# Designing a minibinder against UniProt Q9ZU90

The target is the protein with UniProt accession Q9ZU90.

Target sequence: MKTELEEEEEEEWRSVHEVLLIVLPYLHSLFELLSMIRVSRSLRDAIRDETALWTKLVIEPPLSSRLTDDILSEFSSKSAGKLKTLILRQCLMVTNKGLRRVVDANPLITKIIVPGCSGLTPEGIMECVESLSKNNHKLETLHINGVNGFTKQHLSALYTYLSSEGTIDLEVCPKCDEVRMIPSCSRESCNQKQRKCRGCWLCIPRCAECAVCLVGSDTESQEAACGNDDVLCLECWLVLPKCRFCNKPYCTNHSSRRHEIAITDAASRPSFECEACYYRAGTNPYEVDYQI

Starting binder: TDQERINDYMQEANELIDSGNFDQAVLMFFLAILISRDHNDKTMVAQIYNRLATLFSQMGNHWLAIYWYFLALNVATELGDQEMIQDVRDLLERIKSQHE

Predicted complex (target, then binder):
């Protein structure tokens, strides 16, 4: 079967709309859609008029930091009630009411993926999932890591609303018996003995970047700039950019905390200062730059 | 080949930019992005993100240009490509000074 790109190459360009129909199913996020909407009136109108392409709504950093309940409702309304997949990554300003509003307007949702949305609660999630279960509808995917306070009773109840093949990204940790996310470990040695490193982030020391376990070796962990005693495996540490002063890297998730160093000489590569080094230098703000 | 298709889309985008057909140039860059993502060619993805950001800057949409430059910078940082990192930072600095 030919790919859509091969078919496009075999057929000449006909119109902006035809190209858009090929590209839109492969766009990852709302930010990419917004980029296209702002290119021209023709692209905006084509996207607005093609409601079937709005069955998936993905909001993630950097845009997620601006997402309020009202803005979420505005964007979800573009699906005209046909939204099937809702992905909100680290949308800290979204509350239970905002999520409920989207779910009530979109009864066909089968995937809710809301990692790091700390404004949500287990009770809010339960209400949304209960609302979706009406009319014999079954949720297929529920990712709620980063929402605090889930108990075993919450987890058990959530599974009664999911399809028989439905998945939740939380489970009972075999080490601490709490409901937690249990990361996969990609170490070759752990694939055959995965039960030994199977545990949550609190029970198993892991690389903050790739989640491989760091048990069984005194010298394999490296300090990260991320704080909270975050550590890295040597492989990730070697490839991640380092703070100019303390030589510690941020993991990818915390890379926004870098303080870019504006002045570099021609021989120097671009660099950054981590928060810890920045605030230590900031106790003497006039040493480097200005006289008052 | 798929690499030849990427190069063709990128060249067509350049020609469209030169003729002022920015809408179609954006679409050509997105087609190149799709192939590059499918092949996990992060170097090409970062280059196309950078080119797309530059195009949005030319079109006067500095907000989008800044965000696409950040996407390019993130991929370049993941690759450890210091030359690309510096190039993107220089472009970001120019946009910020012009926007003020």
């Amino acid at each position: 079967m030919k790919t859509e790109l091969e078919e496009e190459e075999e057929e000449e360009w006909r119109s902006v709309h035809e190209v858009l129909l090929i590209v839109l199913p492969y766009l990852h996020s709302l930010f990419e859609l917004l980029s296209m909407i702002r290119v021209s009136r023709s692209l905006r109108d084509a996207i607005r008029d093609e409601t079937a392409l709005w069955t998936k709504l993905v909001i993630e950093p950097p845009l997620s930091s601006r997402l309020t309940d009202d803005i979420l409702s505005e964007f979800s309304s573009k699906s005209a009630g046909k939204l099937k997949t809702l992905i909100l990554r680290q949308c800290l300003m979204v509350t239970n009411k905002g999520l409920r509003r989207v779910v009530d307007a979109n009864p066909l949702i089968t995937k809710i993926i809301v990692p790091g949305c700390s404004g949500l609660t287990p009770e809010g999630i339960m209400e949304c999932v209960e609302s979706l279960s009406k009319n014999n509808h079954k949720l297929e995917t529920l990712h709620i890591n980063g929402v605090n306070g889930f108990t075993k009773q919450h987890l058990s109840a959530l599974y009664t609303y999911l399809s028989s093949e439905g998945t939740i990204d939380l489970e009972v940790c075999p080490k601490c018996d709490e409901v937690r996310m249990i990361p996969s470990c990609s170490r070759e040695s752990c694939n055959q003995k995965q039960r030994k490193c199977r545990g949550c982030w609190l029970c198993i020391p892991r690389c903050a970047e790739c989640a491989v376990c760091l048990v069984g070796s005194d010298t394999e962990s490296q300090e990260a700039a991320c704080g909270n005693d975050d550590v890295l495996c040597l492989e990730c540490w070697l490839v991640l950019p380092k703070c100019r002063f303390c030589n510690k890297p941020y993991c990818t998730n915390h890379s926004s905390r870098r303080h870019e160093i504006a002045i570099t000489d021609a021989a120097s590569r671009p660099s950054f200062e981590c928060e810890a080094c920045y605030y230590r230098a900031g106790t003497n703000p006039y040493e480097v730059d200005y006289q008052i | 080949t798929d690499q030849e298709r990427i190069n063709d889309y990128m060249q067509e985008a350049n020609e469209l930019i030169d003729s002022g057909n920015f809408d179609q140039a954006v679409l050509m860059f997105f087609l190149a992005i799709l192939i590059s993502r499918d092949h996990n060619d992060k170097t090409m993805v970062a280059q196309i993100y950078n080119r797309l950001a530059t195009l949005f800057s030319q079109m006067g949409n500095h907000w989008l240009a800044i965000y696409w430059y950040f996407l390019a910078l993130n991929v370049a940082t993941e690759l450890g490509d210091q030359e690309m990192i510096q190039d993107v930072r220089d472009l970001l600095e120019r946009i910020k000074s012009q926007h003020e």

Every structure and outcome here is a computational prediction, and none has been measured.

## 1. D23→E/Y67→W/L91→E

What does D23→E/Y67→W/L91→E, in binder helices 2, 4 and 5, do? Predicted affinity is equally poor. Neither design can be placed reliably on the target, so there are no contacts to compare. The starting binder remains the baseline.

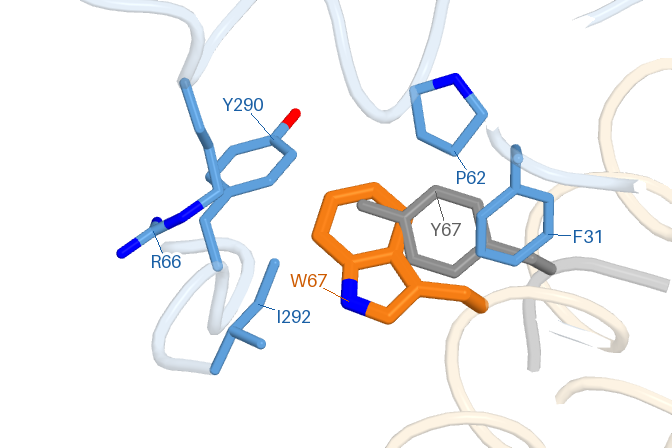
Binder Y67→W, with the old side chain gray, the new one orange, and target residues including F31, P62 and R66 blue. Only one of the repeated predictions is pictured each time, with dashes for its possible hydrogen bonds; the text follows the consensus of the predictions, so the two can differ.

## 2. L31→F/F56→S

What if L31→F/F56→S adds a ring to binder helix 2 and removes one from helix 3? Predicted affinity stays just as poor, again without a reliable placement. Neither mutation is kept.

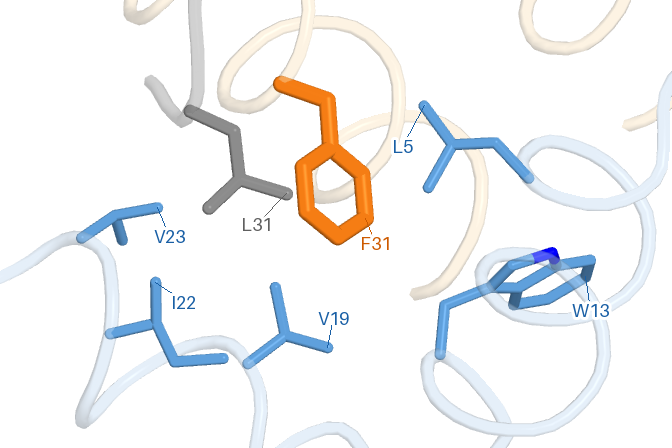
Binder L31→F near target W13, V19, I22 and V23.

## 3. L64→F

Does L64→F, in binder helix 4, matter? Predicted affinity is far higher, making this mutant the baseline. The binder now has a credible placement, with its F64 against target F31, L34, S35 and R38. The larger nonpolar surface may help settle an otherwise uncertain interface.

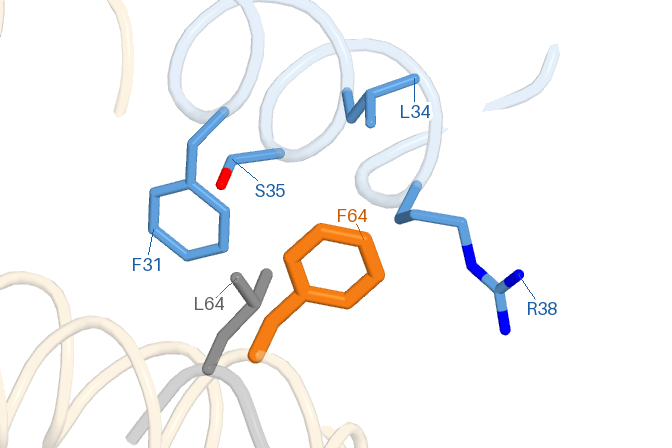
Binder L64→F beside target F31, L34, S35 and R38.

## 4. Y67→W/R89→N

How does Y67→W/R89→N fare? It is predicted to destabilize the complex and is dropped. The binder shifts, and its residue 67 trades target P62 for R66. Binder N89 loses the arginine's salt bridge to target E260, though it also escapes a like charge at target R258. Either mutation could be responsible.

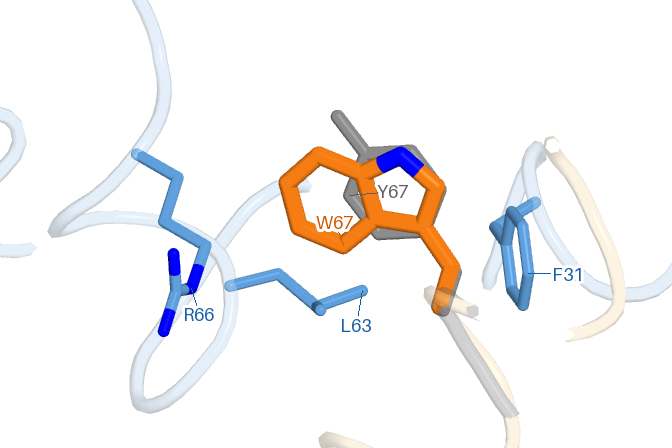
Binder Y67→W near target F31, L63 and R66, with the old binder overlaid on the new pose.

## 5. D23→E/L34→F/Y67→W

And D23→E/L34→F/Y67→W? Predicted affinity is about level, so the baseline stands. Binder E23 hydrogen-bonds to target S40 and S42, and binder F34 reaches target L27. But the binder shifts, losing contacts from its own L27 and F30, which may offset the gains.

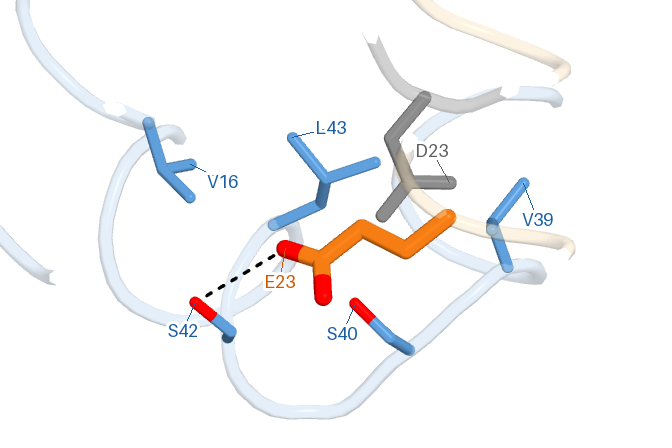
Binder D23→E near target S40, S42 and L43.

## 6. Y67→W/L71→F

What comes of enlarging two helix 4 side chains with Y67→W/L71→F? The modelled interface is about as good as before, and neither is kept. Binder F71 gains target P62 while binder W67 loses target L63, and helix 2 rearranges its contacts.

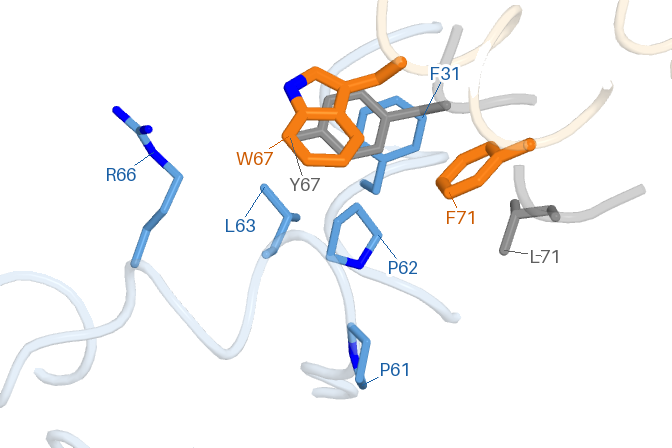
Binder Y67→W/L71→F near target F31, P62 and L63.

## 7. D23→E/W63→E

How does the target respond to D23→E/W63→E? Predicted affinity increases, and both carry forward. Binder E23, longer than aspartate, reaches target V16 and hydrogen-bonds to target S40. Binder residue 63 exchanges nonpolar contact with target L63 for a salt bridge to target R66. Both look helpful, but their contributions cannot be separated.

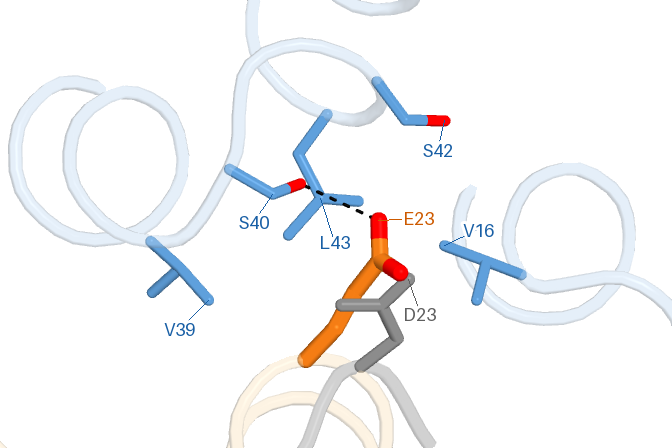
Binder D23→E near target V16, S40 and L43.

## 8. G80→D/D87→K

What about changing charges with G80→D/D87→K? The modelled interface deteriorates, so the baseline holds. Binder loop residue D80 gains target P241 and a salt bridge to target R258, while binder position 87 stays unengaged. Elsewhere, binder E23 loses its hold on target V16 and S40, which may outweigh the new bridge.

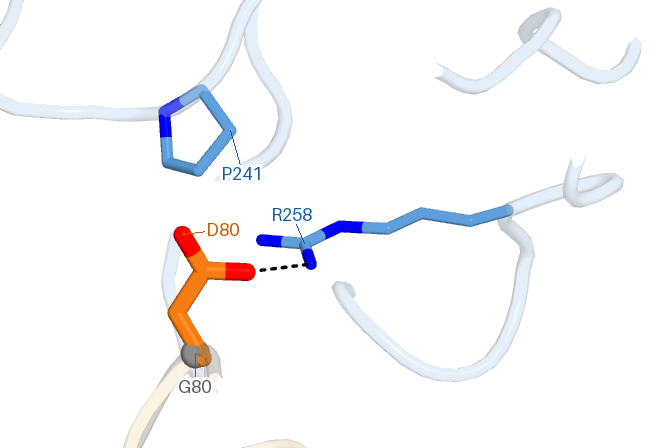
Binder G80→D near target P241 and R258, with the old binder overlaid on the new pose.

## 9. Q24→L/L34→F/F64→L

What happens with Q24→L/L34→F/F64→L, which restores the original leucine at 64? This mutant is predicted to stabilize the complex and becomes the baseline. Binder L24 lies against target V16 and V19, where glutamine only grazed V16. Binder F34 extends from target Y26 to V23 and L27, while binder L64 gives up target L34. Better nonpolar coverage by helix 2 plausibly makes the ring at 64 dispensable.

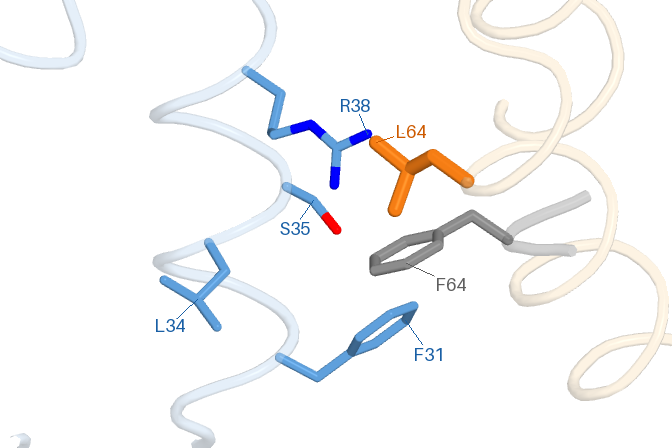
Binder F64→L beside target F31, L34, S35 and R38.

## 10. Y67→W/L71→F

How does Y67→W/L71→F do on this baseline? Predicted affinity is far lower, and the pair is discarded. Binder W67 loses the tyrosine's hydrogen bond to target R66. The binder shifts, its L24 leaving target V19 and its W68 leaving target F31. The same pair was neutral earlier, so tolerance for bulk seems to depend on the surrounding sequence.

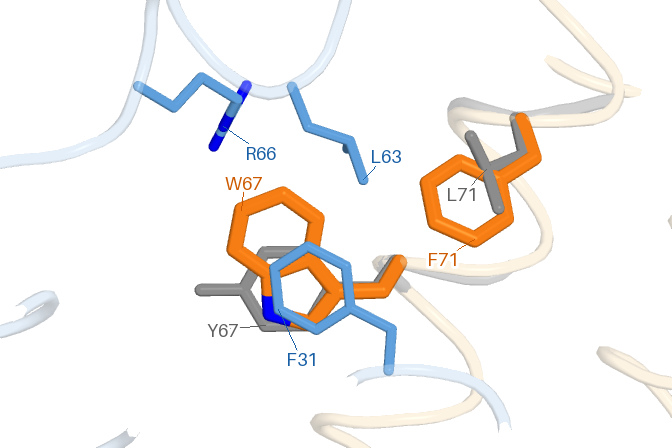
Binder Y67→W/L71→F near target F31, L63 and R66, with the old binder overlaid on the new pose.

## 11. N61→E

Does N61→E, in a binder loop, change anything? The modelled interface improves slightly, and the mutation is kept. A hydrogen bond to target R38 becomes a salt bridge, suggesting a modest benefit from giving that arginine an oppositely charged partner.

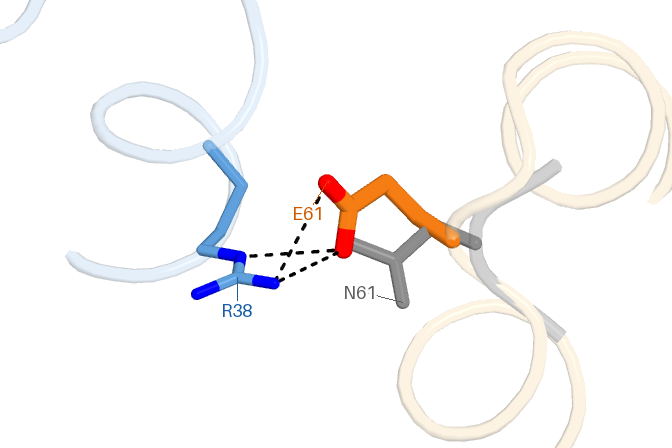
Binder N61→E beside target R38.

## 12. L71→F/L91→E

Where does L71→F/L91→E lead? Predicted affinity decreases, and the baseline stays. Binder F71 meets target F31 and P62 just as leucine did, and binder position 91 has no lasting contact either way. Binder L24, L27 and F30 each lose some packing, a possible cost that cannot be assigned to either mutation.

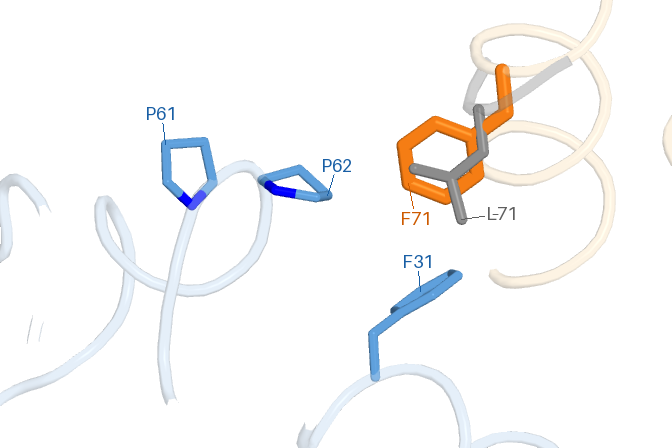
Binder L71→F near target F31, P61 and P62.

## 13. I33→L/L64→F/K96→E

What should we expect of I33→L/L64→F/K96→E? Predicted affinity hardly moves, and none is retained. Binder F64 regains target L34, binder L33 grazes target E32, and binder E96 stays unengaged. Contacts gained and lost elsewhere may cancel.

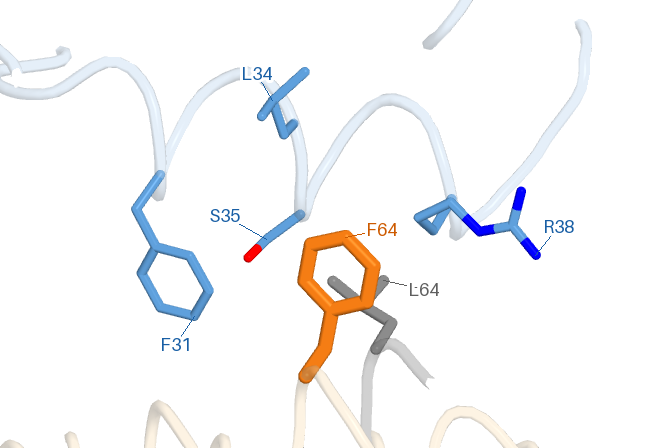
Binder L64→F with target F31, L34, S35 and R38.

## 14. G80→L

What does a nonpolar side chain do in the binder loop, as in G80→L? The modelled interface is no better or worse, so glycine stays. Leucine rests against target V239, L240 and P241, but binder L27 and F30 lose contacts, perhaps balancing that gain.

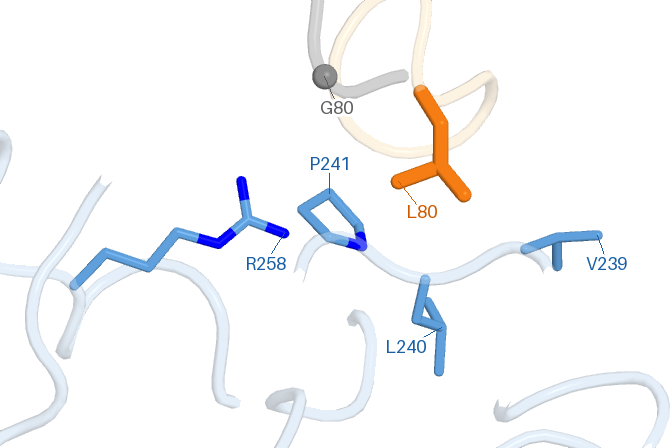
Binder G80→L near target V239, L240 and P241.

## 15. I33→L/D38→E/F70→Q

How about I33→L/D38→E/F70→Q? Predicted affinity is slightly higher, and all three join the baseline. None of these positions holds a lasting target contact before or after. Binder N21 gains a hydrogen bond to target E12, but the mutated residues' contacts do not explain the result.

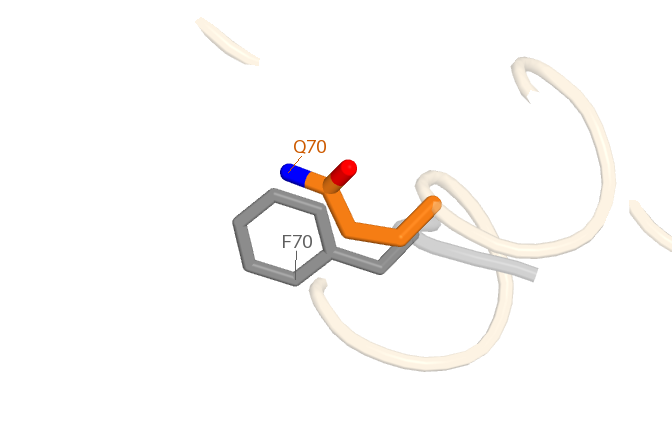
Binder F70→Q, with no target residue near enough to draw.

## 16. L64→F

What does L64→F alone do now? Predicted affinity is essentially unchanged, and leucine stays. The ring again adds target L34, while binder N21 and E23 lose contacts. Its earlier large benefit apparently depended on the rest of the starting sequence.

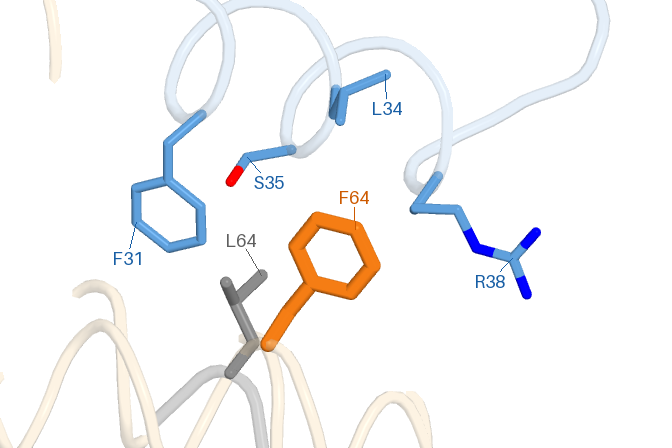
Binder L64→F next to target F31, L34, S35 and R38.

## 17. I35→R/M59→L

Does I35→R/M59→L make a difference? It is predicted to leave the complex about as stable, and is not adopted. Binder position 35 has no lasting target contact, and binder L59 meets target V39 as methionine did, suggesting that either nonpolar side chain serves.

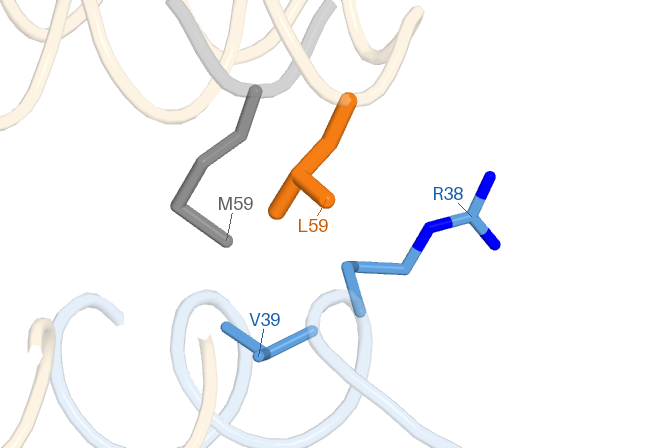
Binder M59→L near target R38 and V39.

## 18. L64→Y

What of a hydroxyl-bearing ring, L64→Y? Predicted affinity stays about the same, as does the baseline's standing, so leucine is retained. Like phenylalanine, binder Y64 adds target L34 to F31, S35 and R38, while some helix 2 contacts disappear. The extra reach seems to offer little here.

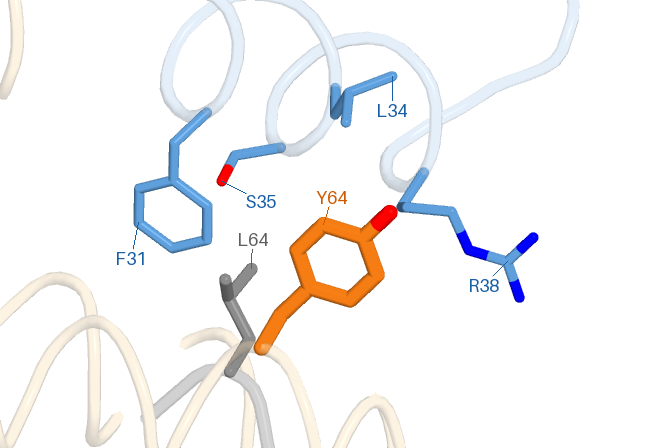
Binder L64→Y beside target F31, L34, S35 and R38.

## 19. F22→Y/L64→F/K96→E

What follows from F22→Y/L64→F/K96→E? The modelled interface holds about level, and the baseline is retained. Binder residue 22 only skims target V39 with either ring, binder F64 adds target L34, and binder E96 finds no lasting partner.

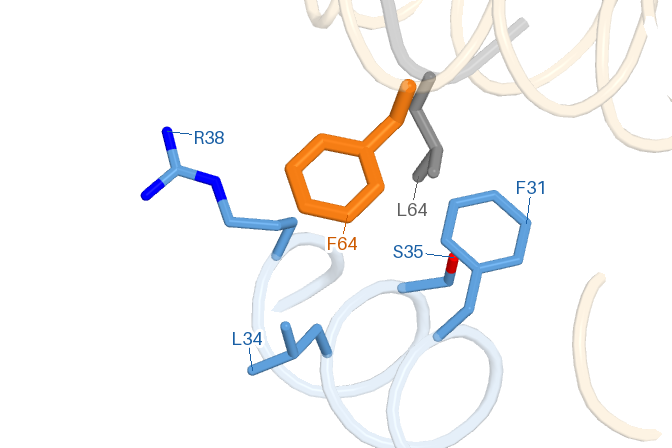
Binder L64→F near target F31, L34, S35 and R38.

## The best design

The best design is mutant 15, which differs from the start by D23→E/Q24→L/I33→L/L34→F/D38→E/N61→E/W63→E/F70→Q. Its predicted affinity is far higher than the starting binder's, though confidence in the modelled interface is moderate.

Final binder: TDQERINDYMQEANELIDSGNFELAVLMFFLALFISREHNDKTMVAQIYNRLATLFSQMGEHELAIYWYQLALNVATELGDQEMIQDVRDLLERIKSQHE

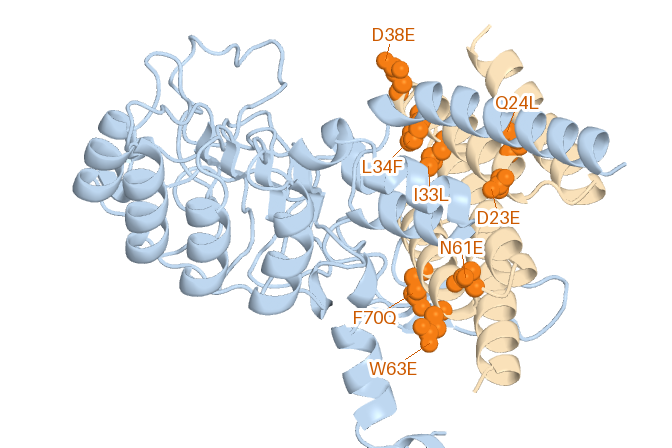
The final complex, with the target pale blue, the binder pale orange, and side chains that differ from the start as orange spheres.

## What does this target want from a binder?

The predictions favor a nonpolar face on binder helix 2, where L24, L27, F30, L31 and F34 cover target V16, V19, L20, V23, Y26, L27 and M36. Binder F56 and M59 cover target V39, with leucine also tolerated at 59. On helix 4, binder L64, Y67, W68 and L71 surround target F31. Phenylalanine at 64 greatly helps the starting sequence, but in later designs leucine, phenylalanine and tyrosine do about equally well.

Around this core, the predictions favor matched polar partners: binder E23 for target S40, binder E61 for target R38, and binder Y67 for target R66. Binder E63 also pairs with target R66 when introduced, although that bridge is not evident in the final model.

They argue against enlarging binder positions 67 and 71, since mutants carrying W67 or F71 are neutral at best and sometimes far worse. Removing binder R89 from target E260 is also suspect, though never tested alone. New contacts from binder position 80 bring no predicted gain and coincide with losses along helix 2, so an added contact is best judged by what happens across the whole interface.